# A minibinder against a Brevibacterium adenylyltransferase

An arginine marks one end of this site on a protein adenylyltransferase from Brevibacterium. It sits beside a glutamate, at the head of a helix rich in hydrophobic side chains. All structures and binding outcomes here are computed, and none comes from an experiment.

Target sequence: MPPLTPKEQARWDSYLPYEDQRVLLNIPEITSYEAWKQAEYSHAEDQLVDIASGAIEIPATFDVDHAKAVHQALFDGFYEWAGECRQVPLSDGRIEFAPYDEIVSSLAEAGAHFKQHLEVGGDREAFIIAACEATARWNYAHPFREGNGWTMKVVLD

Starting binder, 76 residues: MFEEAFRKVVSKITGDNMQQVVVVLELLKKAILKLKKEGKEKEKKKIIKKADLLEYIKSVEDLEELAEFIEKNFLQ

Predicted starting complex, target first:
């Protein structure tokens, strides 16, 4: 992972206020890794039910605004930064995700590609290929500090 | 049907399995492309492979099992 600038380091540290450096700043102030993961899962699952039932309405624009609205809906009340794209570099140990100043364009490319295949209304197999490719582009974009999988699930739905 | 496989994968997405999801969807994409490259004389074989996938999708719950099935039956 490349070295962080002083500004990036300050932003990185602001996510990690607890002794266990795996645990992100969260509104309930949970400090145990297992408890944090369980609470995040339960919170996201509850919010997903409300989104699926139509209690929370999100326009499907397939761009950064769509992703931010979904993330806000899923994580409002759990993360103070819900709905805010990361302003730090991120990796999963094998893949360095998109530079944070390229998130908007990366999501726009994923969305445009996917929408193009929706509107042509043709070959279902071509549509599924496009959906698979859009998912990979979304994964590369990785727009949030955490919750990207849950957000992507809703966007793909 | 590949569409059902895609929907199955989406139904299993959580905050913790995004890398597994990407791998499975990449395998699904490769399977679709490989079947499109096969000529007309293999059309009966394509129908059988698609039917086998559809039957398997009804019972599979584990993304790793689905990935192995796609790899063995479409990409070998």
């Amino acid at each position: 992972m490349p070295p962080l600038t002083p500004k990036e380091q300050a932003r990185w540290d602001s996510y990690l206020p607890y002794e266990d450096q795996r645990v992100l700043l969260n509104i309930p102030e949970i400090t145990s890794y297992e408890a944090w993961k369980q609470a995040e899962y339960s919170h996201a699952e509850d919010q997903l039910v409300d989104i699926a039932s139509g209690a929370i309405e999100i326009p499907a624009t397939f761009d950064v605004d769509h992703a931010k609205a979904v993330h806000q809906a899923l994580f409002d009340g759990f993360y103070e930064w819900a709905g805010e794209c990361r302003q730090v570099p991120l990796s999963d140990g094998r893949i360095e995700f998109a530079p944070y100043d390229e998130i908007v364009s990366s999501l726009a490319e994923a969305g445009a590609h996917f929408k193009q295949h929706l509107e042509v209304g043709g070959d279902r197999e071509a549509f599924i290929i496009a959906a698979c490719e859009a998912t990979a582009r979304w994964n590369y974009a990785h727009p949030f500090r955490e919750g990207n999988g849950w957000t992507m699930k809703v966007v793909l739905d | 049907m590949f569409e059902e496989a895609f929907r199955k994968v989406v139904s299993k997405i959580t905050g913790d399995n995004m890398q597994q999801v990407v791998v499975v969807l990449e395998l699904l994409k490769k399977a679709i492309l490989k079947l499109k490259k096969e000529g007309k004389e293999k059309e009966k074989k394509k129908i059988i492979k698609k039917a086998d996938l559809l039957e398997y999708i009804k019972s599979v719950e584990d993304l790793e099992e689905l990935a192995e099935f796609i790899e063995k039956n479409f990409l070998q």

Binder helices 1 and 2 lie against the target helix carrying R124, I128 and C132, while the loop between them reaches target K37, Y41 and K153. Each variant is compared with the parent sequence, meaning the best design so far. Changes always refer to binder residues.

## Helix 2 and the loop before it

D16N+L25M+I32S alters a loop aspartate that forms a salt bridge with target K37, a helix 2 leucine touching target C132 and T135, and an isoleucine resting on target E125, I128 and I129. Predicted affinity decreases. The variant has no reliable placement, so lost charge pairing and lost hydrophobic packing both remain possible causes.

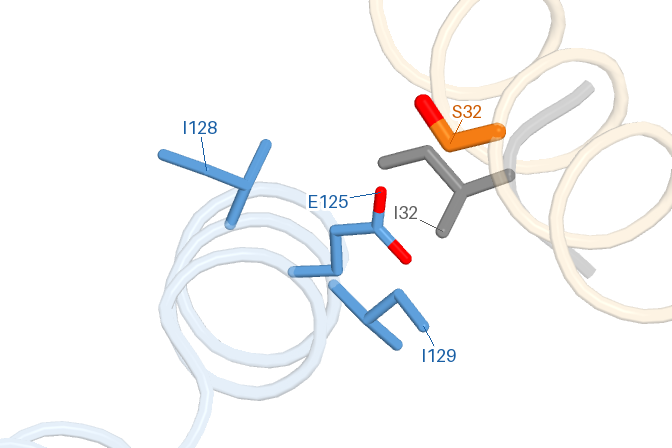
I32S overlaid on the parent's pose, with the old side chain gray, the new one orange and target E125, I128 and I129 blue. Each close-up shows one of several predicted models, with close polar atoms joined by dashes; the description keeps to bonds found in a majority of the models.

In I13R+M18R, arginines replace loop residue I13, which touches target G149 and K153, and helix 2 residue M18, which nestles among target W138, N139, H142, N148, G149 and M152. The pair is predicted to weaken binding. No dependable pose emerges, perhaps because long charged side chains fit poorly where hydrophobic ones sit.

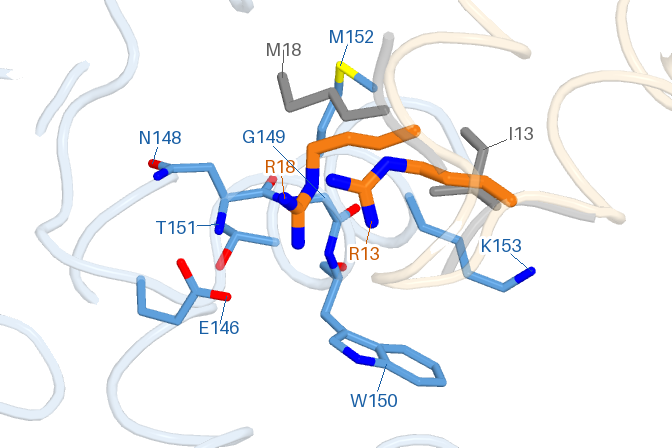
I13R+M18R overlaid on the parent's pose, near target N148, G149, M152 and K153.

T14H exchanges the loop threonine lying against target Y41. The change is predicted to be neutral and is not kept. Histidine only grazes target G149, and binder M18 and K29 lose contact with target H142 and C132, respectively, suggesting that this arrangement tolerates some loosening.

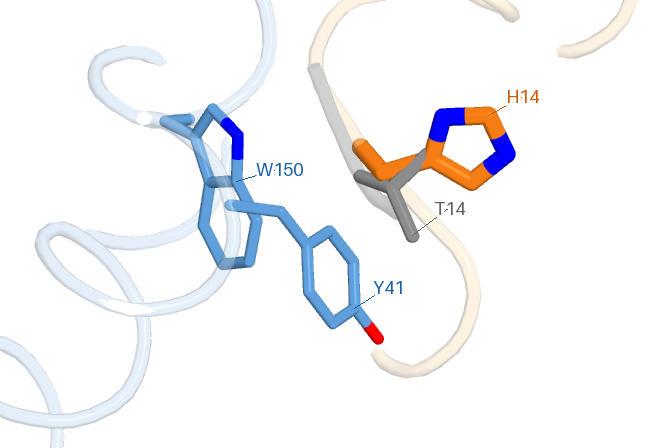
T14H with target Y41 and W150.

## The N-terminus, the loop and the helical face

F2A trims the phenylalanine near the binder's N-terminus that leans on target E125. Predicted affinity increases, and this variant becomes the parent sequence. A2 settles against target R124, binder E3 moves from target I128 to F127, and binder L28 reaches I128. E3 gives up its salt bridge with R124, but binder R7 also stops crowding that positive charge. Removing the ring plausibly lets this end repack.

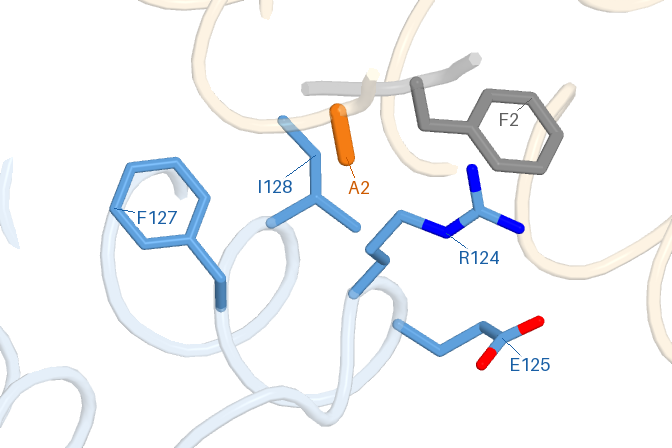
F2A with target R124, E125, F127 and I128.

T14P+L28F+L53K spans three regions. Loop residue T14 touches target Y41 and makes a backbone hydrogen bond to W150, L28 in helix 2 meets target I128, and L53 in helix 3 has no lasting target contact. The modelled interaction gets stronger, and all three changes carry forward. P14 stays on Y41, F28 brushes I128, and K53 finds no steady partner. Binder F6 gains packing on target T135 and V10 a backbone hydrogen bond to target K153, while binder I13 and M18 lose some packing. Proline may stiffen the loop, but no single change can take the credit.

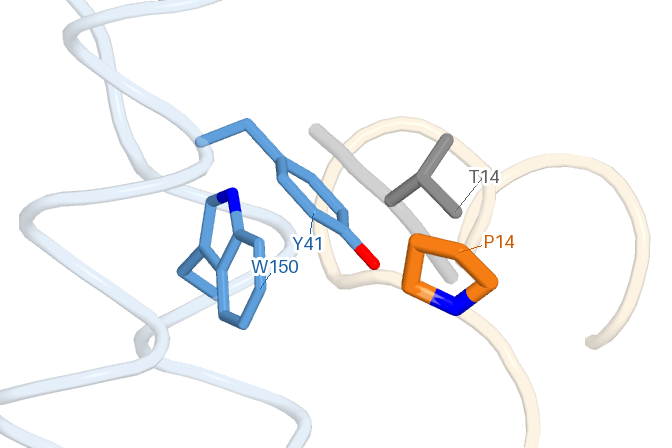
T14P with target Y41 and W150.

D16L+I32N+D52E changes D16, paired with target K37 but close to acidic E40 and E146; I32, seated on target E125 and I128; and helix 3 residue D52, paired with target R124. Predicted affinity decreases sharply. The binder cannot be placed with confidence. A polar amide at position 32 may suit I128 poorly, though either other change could contribute.

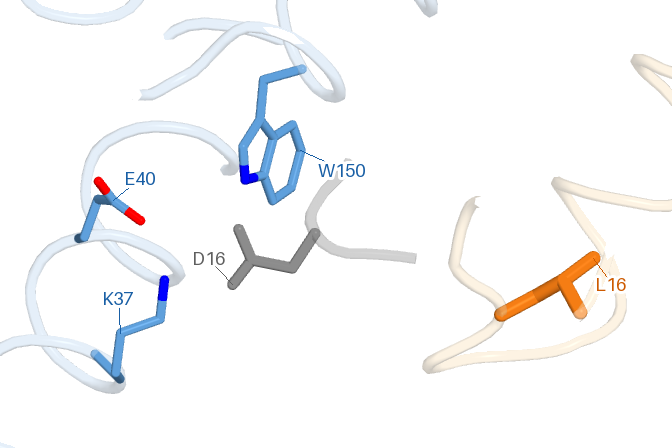
D16L overlaid on the parent's pose, near target K37, E40 and W150.

F28Y adds a hydroxyl to the helix 2 ring that skims target I128. This is predicted to be deleterious. Tyrosine makes the same glancing contact, so the contacts do not explain the loss.

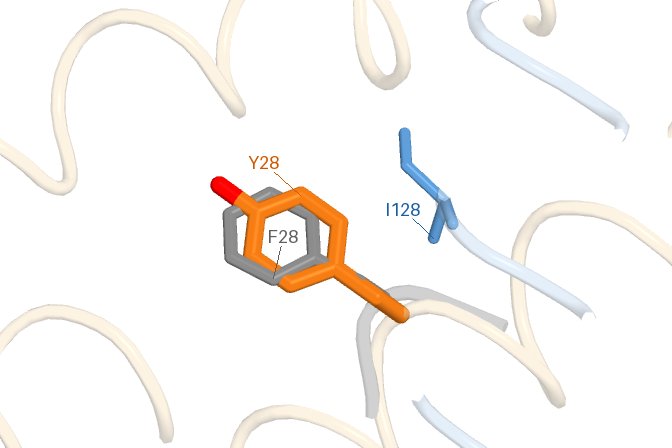
F28Y with target I128.

I32D+K44H replaces the isoleucine on target E125 and I128, along with a helix 3 lysine that lies against E125 and forms a salt bridge with it. The modelled interaction gets much weaker, and the pose becomes uncertain. A likely reason is that the pair brings negative charge toward E125 while removing a positive partner and a hydrophobic contact.

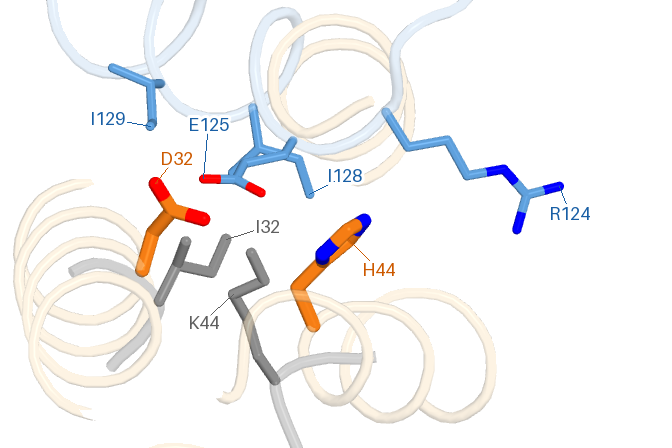
I32D+K44H overlaid on the parent's pose, near target R124, E125, I128 and I129.

## Around target W150 and K153

S11D+K49E makes two positions acidic. S11 in helix 1 has a backbone hydrogen bond to target K153, and K49 in helix 3 sits near the like charge of target R124. The combination is predicted to weaken binding. D11 keeps the hydrogen bond but lies close to target D157, E49 hardly reaches R124, and binder F6 loses target A131. Repulsion from D157 may outweigh any relief near R124.

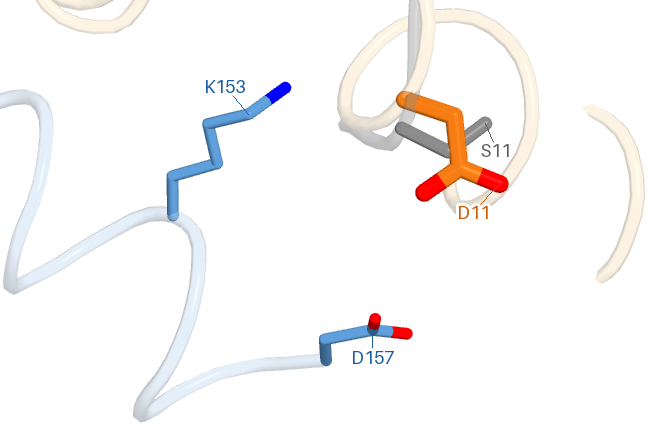
S11D with target K153 and D157.

A2F+G15D enlarges A2, which rests on target R124 and F127, and loop residue G15, which lightly touches target G149, W150 and K153. Predicted affinity decreases greatly. The binder shifts, with F2 on target F127 and I128. D15 meets G149 and hydrogen bonds to the W150 backbone, but approaches acidic target E146. Binder R7 gains a salt bridge to target D157, while F6 loses packing and S11 its bond to K153. Either the restored ring or the charge replacing glycine could drive the shift.

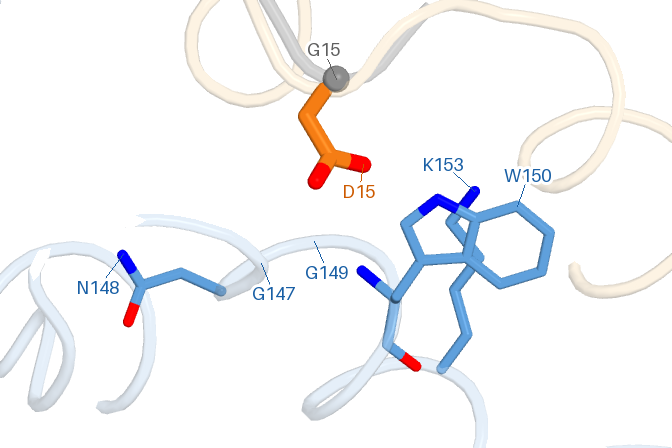
G15D with the parent overlaid on the variant's pose, near target G149, W150 and K153.

K12D+D16Q reverses a helix 1 charge that just reaches target K153 and neutralizes the aspartate paired with target K37, near E40 and E146. Predicted affinity is essentially unchanged, so the parent sequence stays. D12 remains peripheral. Q16 hydrogen bonds to E40 and the K37 backbone and lies against target K37, Y41 and W150, which may compensate for the salt bridge.

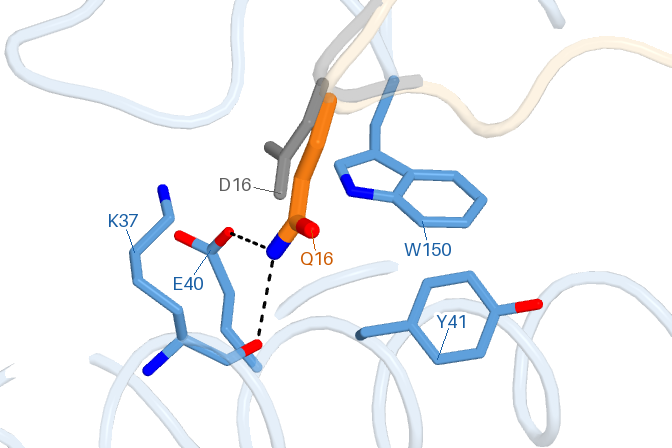
D16Q with target K37, E40, Y41 and W150.

## Around target R124, F127 and I128

A2K+Q19R places positive charges at A2, which contacts target R124 and F127, and at helix 2 residue Q19, which hydrogen bonds to target N139. The pair is predicted to strengthen binding greatly, and both changes enter the parent sequence. K2 lies along R124, while R19 loses the hydrogen bond and approaches target R94. Both face like charges, so the contacts offer no clear explanation for the gain.

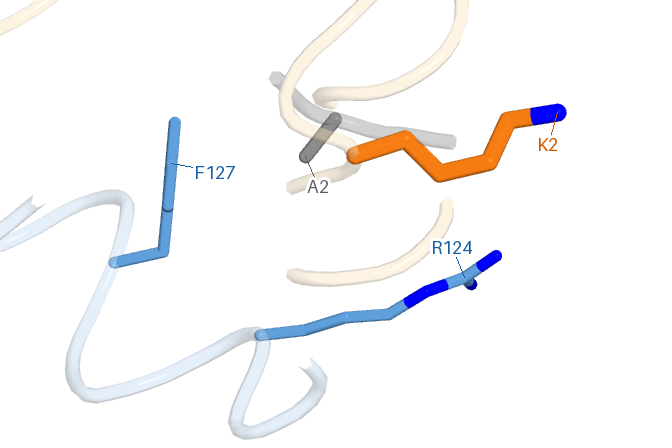
A2K with target R124 and F127.

M1S+K2A+K50L alters both N-terminal residues and helix 3. M1 covers target F127 and I128 and shares a backbone-to-backbone hydrogen bond with R124, K2 lies along R124, and K50 has no persistent target contact. The modelled interaction gets weaker. S1 only brushes R124, A2 touches F127, and L50 stays unengaged. Reduced N-terminal packing is a plausible cause.

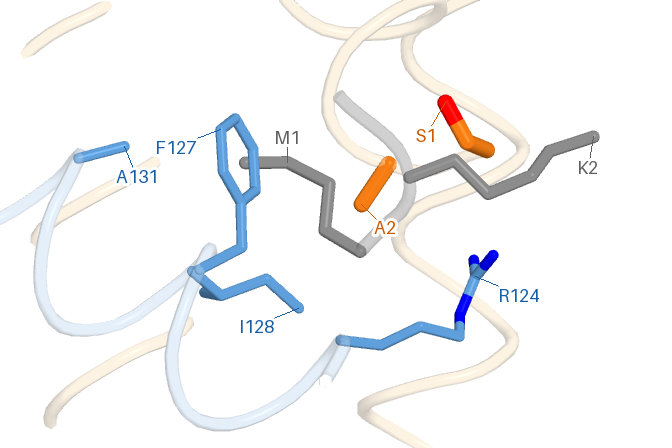
M1S+K2A with target R124, F127, I128 and A131.

M1S+K2A+E4K shortens the same residues on target R124, F127 and I128 and reverses the charge of E4, a helix 1 residue without a steady target partner. This is predicted to be strongly deleterious. S1 grazes R124, A2 meets R124 and I128, and K4 finds no partner. Binder M18 gains target N139 and N148, but F6 loses target T135, and V10 and S11 lose their backbone bonds to target K153. The disturbance appears to spread along helix 1.

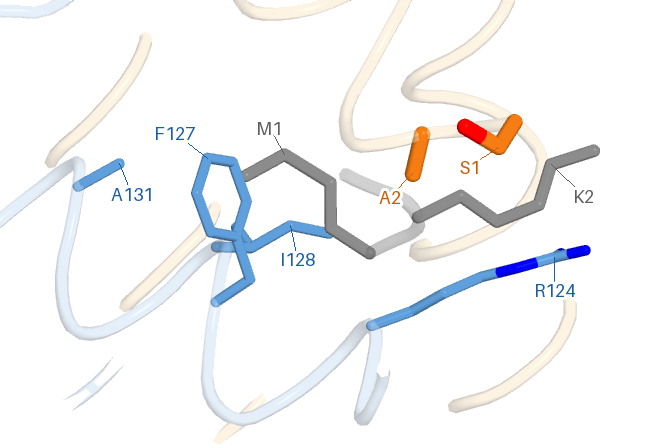
The M1S and K2A changes beside target R124, F127, I128 and A131.

K2A alone removes the lysine lying along target R124, leaving binder R19 in place. Predicted affinity decreases steeply. Alanine contacts target F127 instead. This isolates K2 as important in this parent, perhaps because its long, flexible chain packs against R124 well enough to offset the like charge.

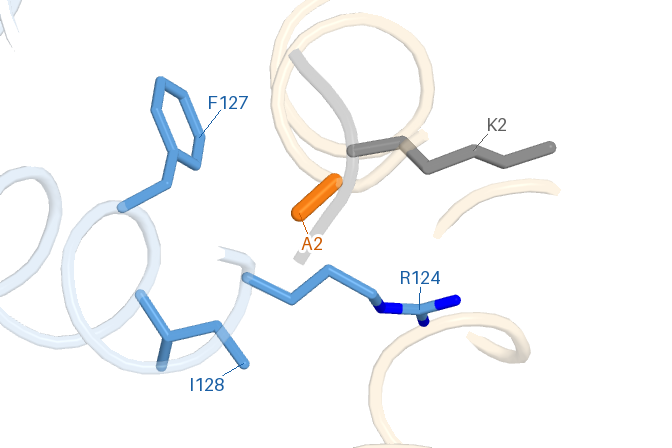
K2A with target R124, F127 and I128.

K2A+K50L again takes the lysine off target R124, together with the helix 3 lysine that lacks a steady contact. The pair is predicted to weaken binding, though less than K2A alone. A2 touches target F127 and L50 makes no lasting contact, so any cushioning by leucine is presumably indirect.

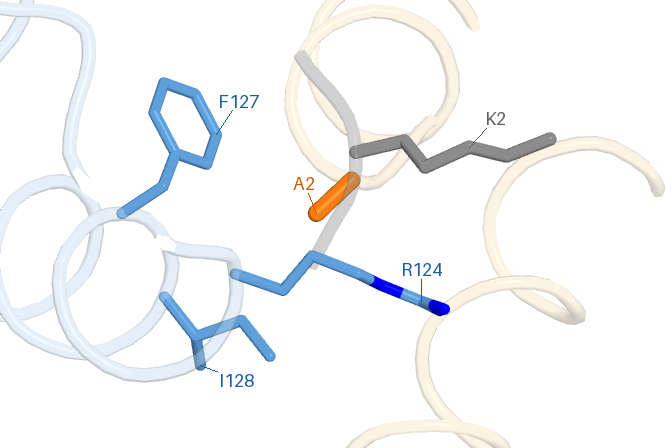
The K2A change beside target R124, F127 and I128.

M1S+E4K keeps K2 but replaces the methionine on target R124, F127 and I128, plus the unengaged E4. The modelled interaction becomes far weaker. Neither new residue holds a target contact, and the binder shifts. Binder M18 gains packing, while F6 leaves target T135 and V10 leaves target K153. M1 may anchor helix 1, although its effect is not separated from that of E4K.

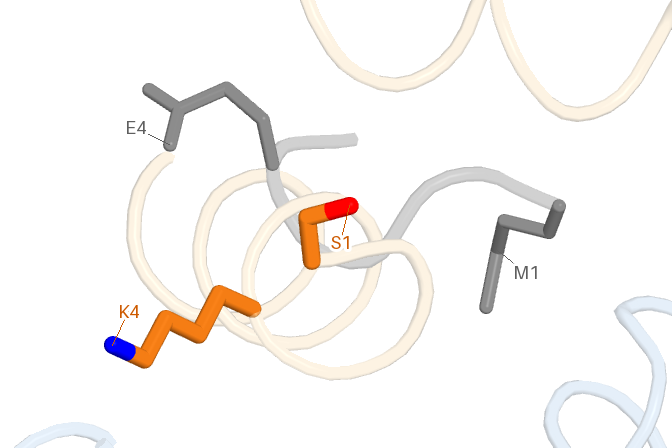
M1S+E4K with the parent overlaid on the variant's pose and no target residue near enough to draw.

I32R puts a positive charge in place of the helix 2 isoleucine on target E125 and I128. It is predicted to be highly deleterious, and no trustworthy pose results. Arginine could in principle pair with E125, so the loss suggests that compact hydrophobic packing matters more here. The earlier variants containing serine, asparagine or aspartate at this position fit that reading.

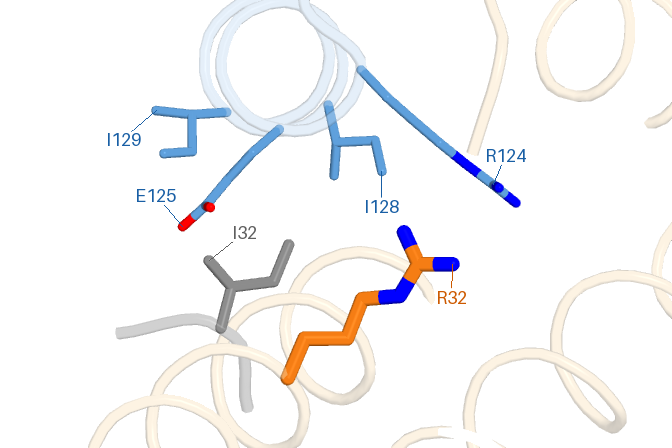
I32R overlaid on the parent's pose, near target R124, E125, I128 and I129.

M1S+K2A shortens only the methionine covering target F127 and I128 and the lysine along target R124. Predicted affinity decreases by a wide margin. S1 has no stable contact, and A2 rests on R124 and F127, apparently a poor substitute for the longer side chains. The loss exceeds that of M1S+K2A+K50L, again suggesting that K50L softens it.

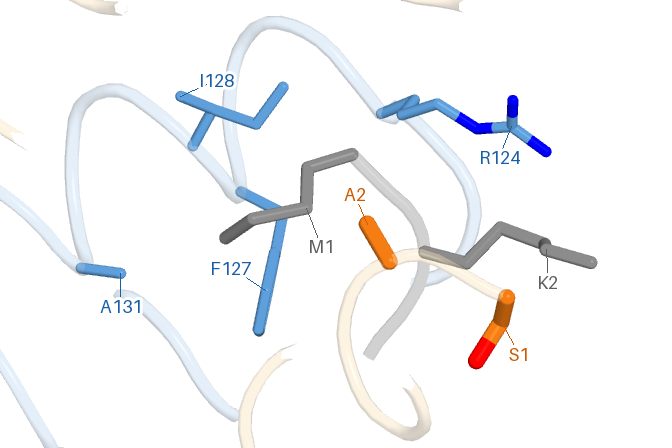
M1S+K2A near target R124, F127, I128 and A131.

## The whole interface

The best design is the one produced by A2K+Q19R. It differs from the start by F2K+T14P+Q19R+L28F+L53K, has much higher predicted affinity, and forms a confidently modelled interface.

Final sequence: MKEEAFRKVVSKIPGDNMRQVVVVLELFKKAILKLKKEGKEKEKKKIIKKADKLEYIKSVEDLEELAEFIEKNFLQ

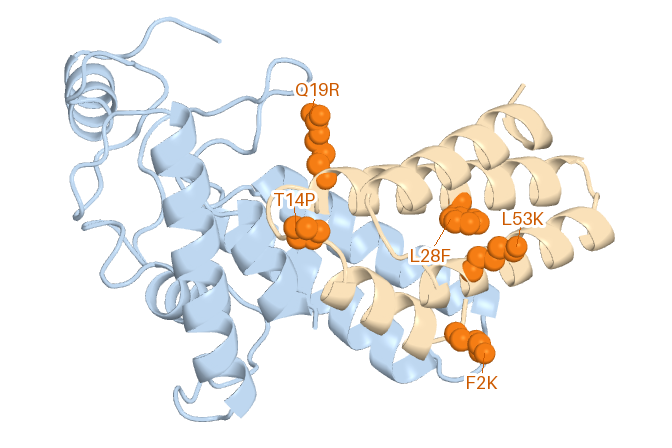
The final complex, with the target pale blue, the binder pale orange and side chains that differ from the start as orange spheres.

The predictions favor hydrophobic cover along the target helix from F127 to T135, supplied by binder M1, F6, V22, L25, F28 and I32. Single changes give the firmest preferences: lysine over alanine and alanine over phenylalanine at position 2, phenylalanine over tyrosine at 28, and isoleucine over arginine at 32. Methionine at position 1 also appears favored, though it is only changed in combination. P14, R19 and K53 arrive with other changes, so their individual value is unknown.

Polar contacts border this surface in the model. Binder K29 pairs with target E133, K36 and K44 with target E125, and D52 with target R124, while the backbone of binder V10, S11 and I13 holds target K153. Binder position 16 accepts aspartate facing target K37, or glutamine when accompanied by K12D.

The predictions argue against polar or charged residues at binder position 32 and against shortening M1 and K2. With less certainty, because the evidence comes from combined changes, they also disfavor arginines at binder positions 13 and 18 and acidic residues at 11 and 15, near target D157 and E146.